Side-chain preferences of a minibinder against citrate lyase acyl carrier protein

A surface that mixes nonpolar and charged groups poses a chemical problem: a binder must cover the former while compensating the latter for the water they lose. The site considered here, on the citrate lyase acyl carrier protein of Klebsiella pneumoniae subsp. pneumoniae, is such a surface. Its helical face sets two arginines among largely nonpolar side chains, and the flanking loops carry serines, an aspartate and glutamines.

The target sequence is: MEMKIDALAGTLESSDVMVRIGPAAQPGIQLEIDSIVKQQFGAAIEQVVRETLAQLGVKQANVVVDDKGALECVLRARVQAAALRAAQQTQLQWSQL

The starting design, a 90-residue minibinder, is: SELMKEKLAKLVEKYREGKLSSKEVVDKFFNLDPKAREFVKSPKLKGLAKSFVEKMVELIKNYKNMEVLVSTLMDLFEVFMTQAQQILNQ

All structures and binding effects here are model predictions, and experiments might show otherwise. Each candidate is made from, and compared with, the best design so far, called the baseline. Edits always refer to binder positions.

The first candidate, Q86L, alters a glutamine near the end of the binder's fifth helix that hydrogen-bonds to target Q89. Predicted binding is essentially unchanged, and the starting design remains the baseline. Leucine cannot form the bond and only grazes target M1 and Q89, which suggests that the bond contributes little.

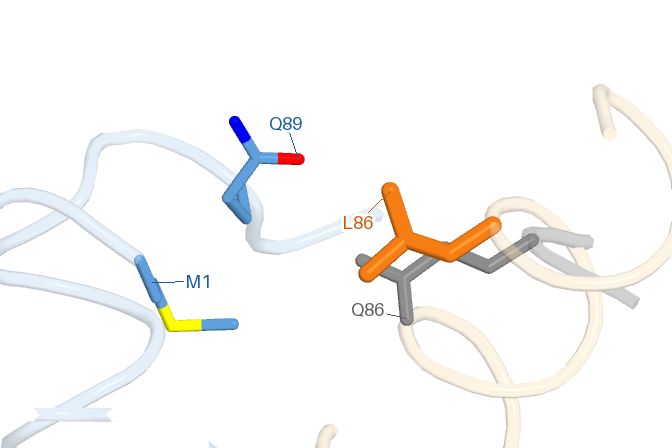
The Q86L edit is shown with target M1 and Q89, with the old side chain gray, the new one orange and target residues blue. Here and below, any dashes link polar atoms that lie close in one sampled model; only those that persist from model to model count as bonds in the text.

Q86N replaces the same partner of target Q89 with a shorter amide. The predicted effect is again neutral, and the edit is set aside. Asparagine scarcely reaches target Q89, but water may satisfy these polar groups about as well as they satisfy each other.

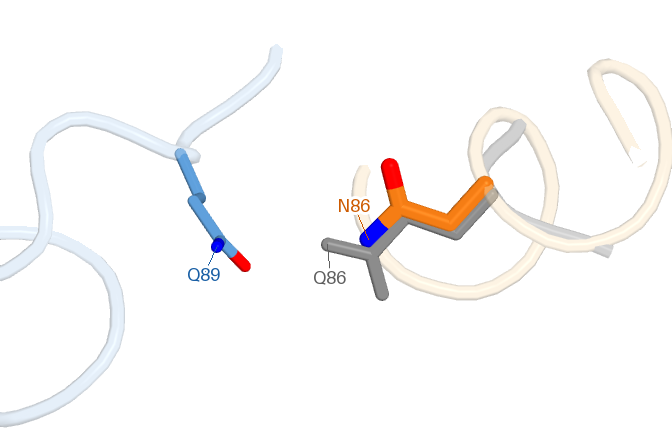
The Q86N edit is shown with target Q89.

One helical turn earlier, T82Q lengthens a threonine that rests against target L84, Q89 and T90. Predicted binding is reduced, so threonine stays. The glutamine hydrogen-bonds to the backbone of target Q89 but loses contact with target T90. A compact, branched side chain probably fits this junction of helix and loop better.

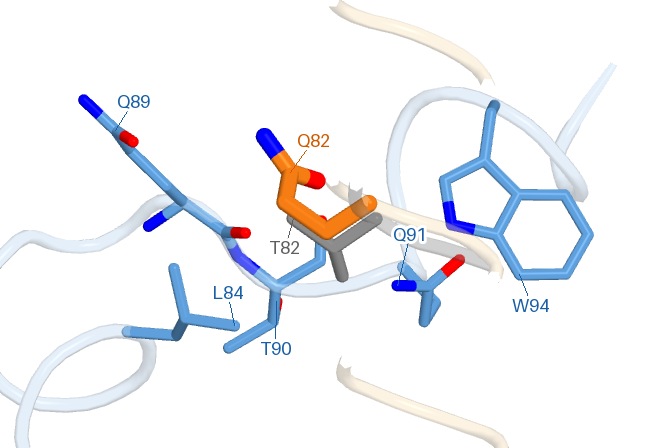
The T82Q edit is shown with target L84, Q89, T90 and Q91.

V68S+Q85I changes both ends of the fifth helix, where binder V68 lies against target D16 and binder Q85 against target Q91. The pair gives a predicted loss and is dropped. Serine hydrogen-bonds to target T11 and D16, while isoleucine meets target W94. The new bonds may not repay the loss of valine's nonpolar bulk, although either edit could be responsible.

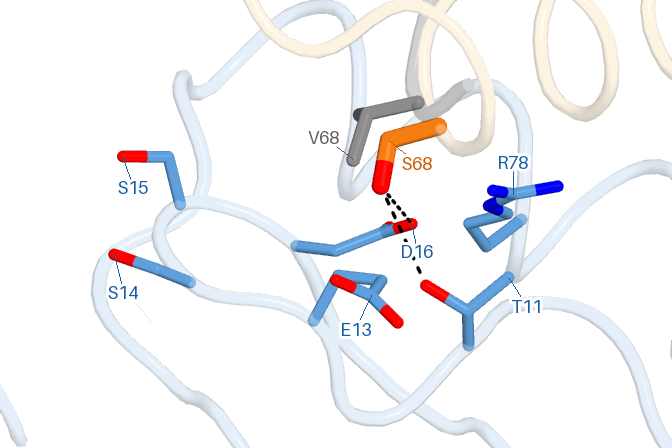
The V68S edit is shown with target T11, S15 and D16.

V68L enlarges the valine beside target D16 while keeping it nonpolar. This is predicted to diminish binding, and the baseline stands. Leucine touches target S15 as well as D16, but binder Y63 loses its packing against that serine. Size and shape therefore seem to matter next to this loop.

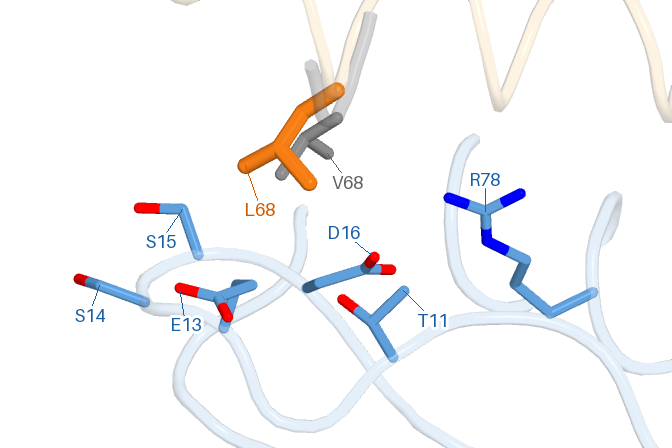
The V68L edit is shown with target S14, S15 and D16.

N65Q+D75I alters a loop asparagine that brushes target S14 and S15, and a fifth-helix aspartate that contacts target A81 and forms salt bridges with target R78 and R85. The predicted effect is negative, and neither edit is kept. The binder adopts a different pose, with isoleucine against target D16 and V74 and glutamine lacking a consistent partner. Losing the salt bridges is a plausible cause, though the two edits are not separated.

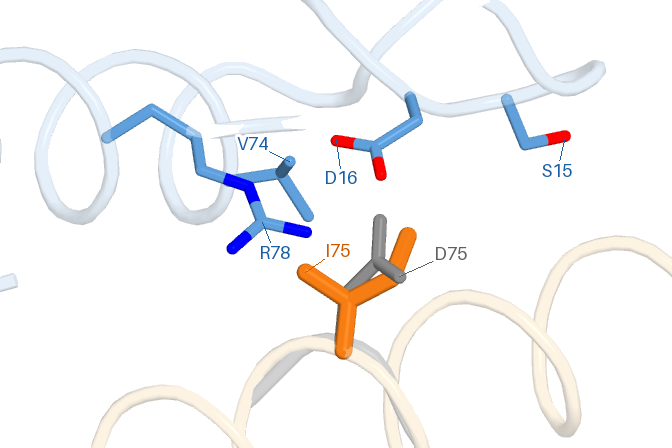
The D75I edit is shown with target D16, V74 and R78, with the old binder laid onto the new pose.

N65Y places an aromatic ring at the loop position that skims target S14 and S15. A slight predicted loss follows, so asparagine is retained. Tyrosine lies against target E13 and hydrogen-bonds to it, and the binder gains contacts with target S95 and L97. These additions do not explain the loss.

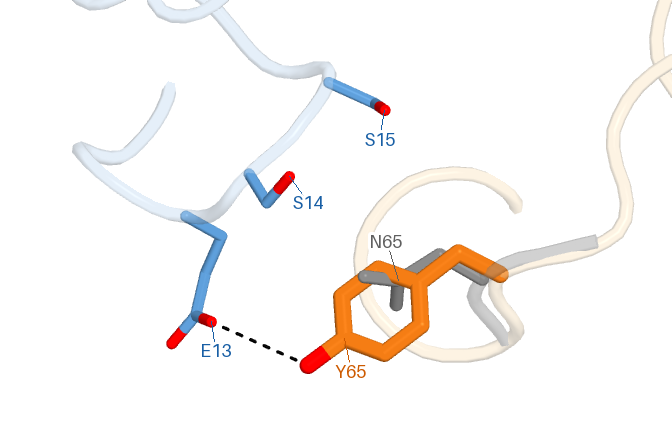
The N65Y edit is shown with target E13, S14 and S15.

V68D substitutes aspartate for the valine that contacts target D16. Predicted binding is greatly reduced, and the edit is discarded. The binder cannot be placed reliably, so no new contacts can be assigned. Repulsion between neighboring carboxylates is a reasonable inference from the baseline structure.

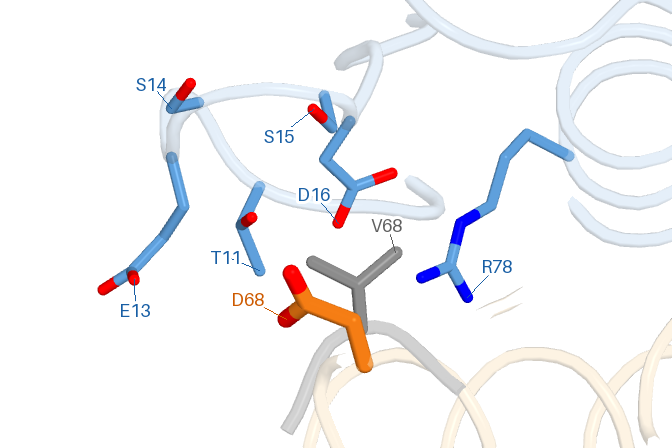
The V68D edit is shown with target E13, D16 and R78.

Q85V shortens the fifth-helix glutamine that leans on target Q91. Predicted binding is about the same, leaving the baseline in place. Valine finds no lasting contact with the target, which suggests that this position is peripheral.

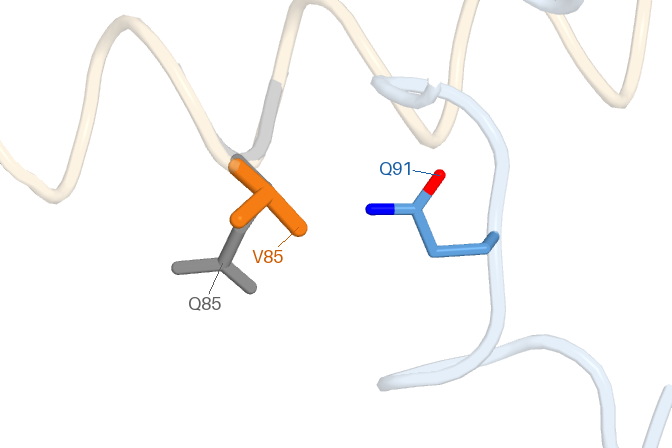
The Q85V edit is shown with target Q91.

Y63E+E78P changes two well-connected residues. The loop tyrosine contacts target S15, L71 and V74 and hydrogen-bonds to the backbone of the first two, while the fifth-helix glutamate forms a salt bridge with target R85 and a hydrogen bond with target T90. Predicted binding is slightly improved, and both edits enter the baseline. Binder E63 hydrogen-bonds to target S15, proline has no steady partner, and new packing appears around target C73 and V74. The smaller residue at binder position 63 may let its neighbors settle there, but the gain can be assigned only to the pair.

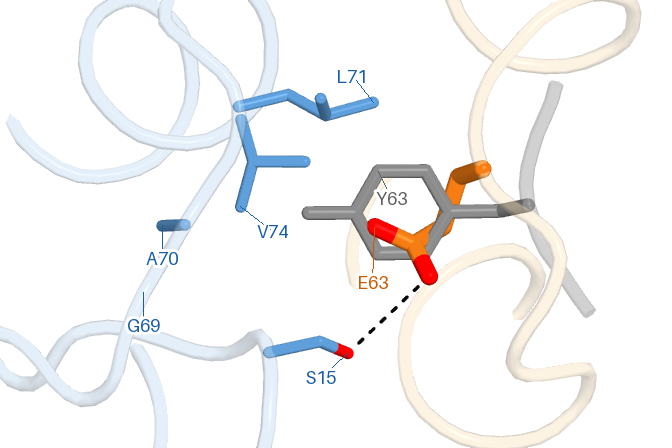
The Y63E edit is shown with target S15, L71 and V74.

N62K+V68S edits a fourth-helix asparagine in faint contact with target L71, along with the valine that now touches both target D16 and V74. The predicted loss is large, and the pair is not carried forward. Lysine remains at the margin, while serine hydrogen-bonds to target D16 but gives up target V74. That missing nonpolar contact may matter, although a cost from the lysine cannot be excluded.

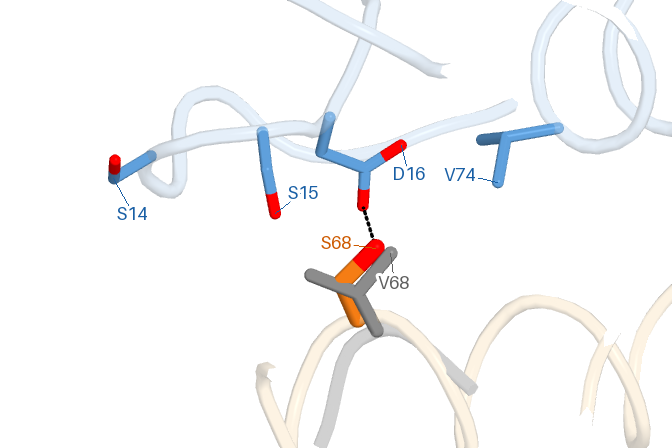
The V68S edit is shown with target S15, D16 and V74.

L59V trims a fourth-helix leucine that sits against target C73 and V74. The predicted effect is slightly positive, making this candidate the baseline. Valine touches only target C73, while binder T72 regains a contact with target V74 and loses its hydrogen bond to target R78. The shorter side chain possibly allows the helices to seat a little differently.

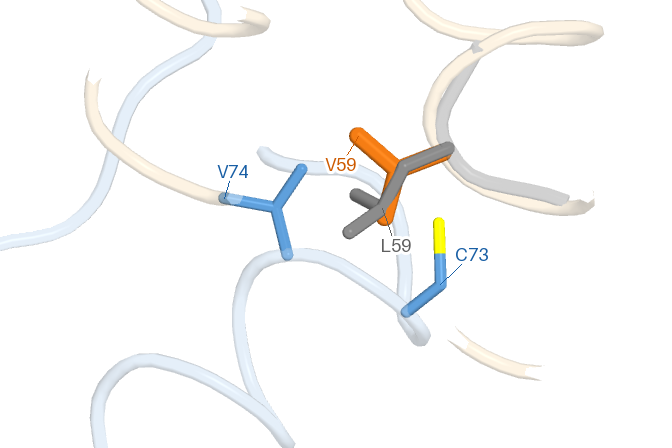
The L59V edit is shown with target C73 and V74.

Q83W introduces a large ring in place of a fifth-helix glutamine that hardly reaches target L56. The edit is predicted to diminish binding and is left out. Tryptophan rests on target L56 and the binder's first residues meet target S95 and Q96, but binder P78 loses a contact it now makes with target W94. The added bulk may shift the binder unfavorably.

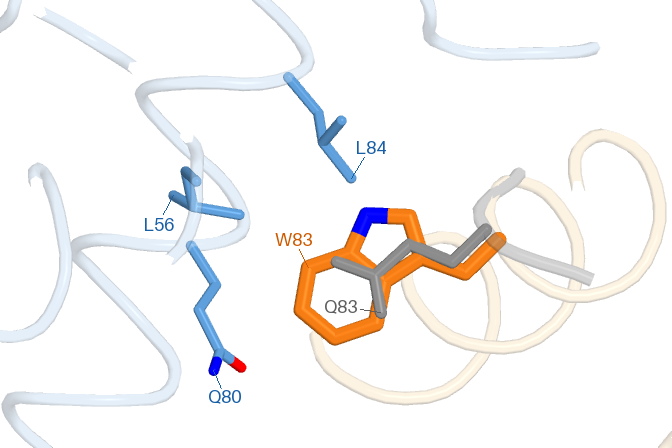
The Q83W edit is shown with target L56, Q80 and L84.

E63Q+Q86N neutralizes the loop glutamate, which in this baseline bonds to target S15 and touches target L71, and shortens the glutamine bonded to target Q89. Predicted binding is unchanged, as is the baseline. Binder Q63 keeps the hydrogen bond to target S15, and the asparagine again only brushes target Q89. Negative charge thus appears unnecessary at binder position 63.

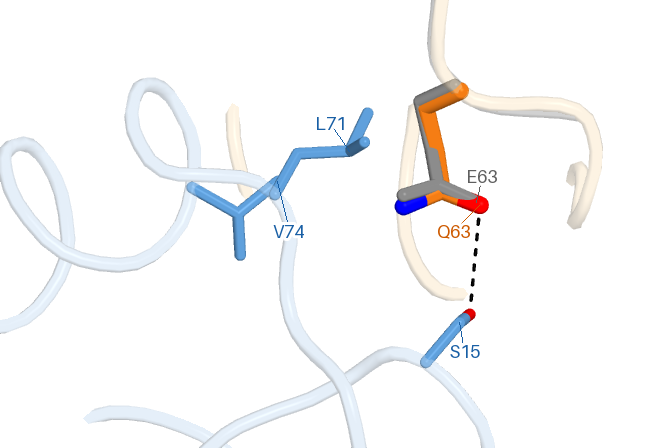
The E63Q edit is shown with target S15, L71 and V74.

P78E returns glutamate to the fifth helix in place of the proline lying against target W94. The result is a predicted gain, and the edit joins the baseline. Glutamate restores the salt bridge to target R85, together with the hydrogen bond and packing at target T90. Charge pairing probably helps, as may the recovery of a helical backbone hydrogen bond that proline cannot donate.

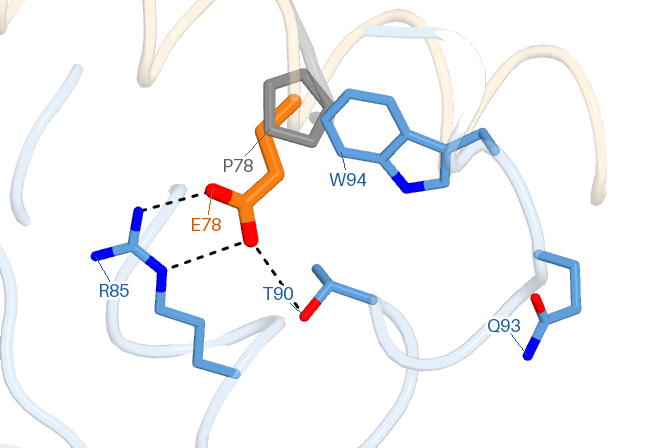
The P78E edit is shown with target R85, T90 and W94.

This candidate ranks highest in the series. It differs from the starting design only by L59V+Y63E, yet its predicted binding is greatly improved, and its interface is modelled with confidence.

Its sequence is: SELMKEKLAKLVEKYREGKLSSKEVVDKFFNLDPKAREFVKSPKLKGLAKSFVEKMVEVIKNEKNMEVLVSTLMDLFEVFMTQAQQILNQ

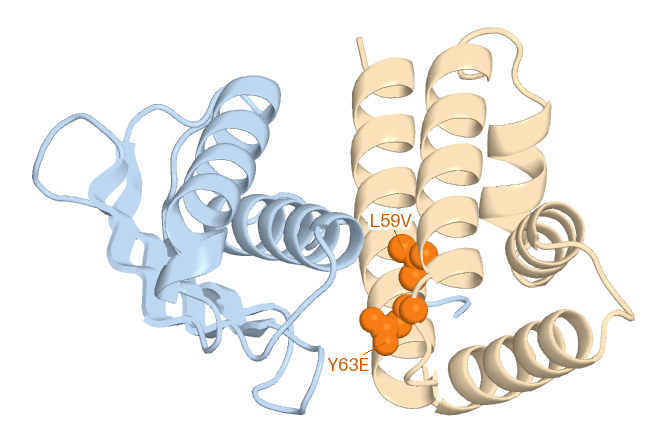
The whole final complex is shown with the target pale blue, the binder pale orange and the side chains that differ from the start as orange spheres.

The predictions favor a binder whose fifth helix matches both the charged and the nonpolar parts of this site. Acidic side chains at binder positions 75 and 78 face the arginines, the aspartate pairing with target R78 and R85 and the glutamate with target R85, while binder S71 hydrogen-bonds to target R78. Binder T72, L76 and V79 cover target V74, A77, A81 and L84, although no candidate varies them. Around this core, compact side chains are preferred: valine at binder positions 59 and 68, and threonine at 82. Binder position 63 appears to suit glutamate or glutamine bonded to target S15, though it is never edited alone, and binder positions 85 and 86 tolerate the single edits tried.

The predictions argue against proline at binder position 78, glutamine at 82, tryptophan at 83 and, more mildly, tyrosine at 65. Replacing binder D75 with a nonpolar residue is probably unfavorable too. Particular care is due at binder position 68, where every candidate that replaces valine has reduced predicted binding, and where an aspartate beside target D16 is the single edit most clearly to be avoided.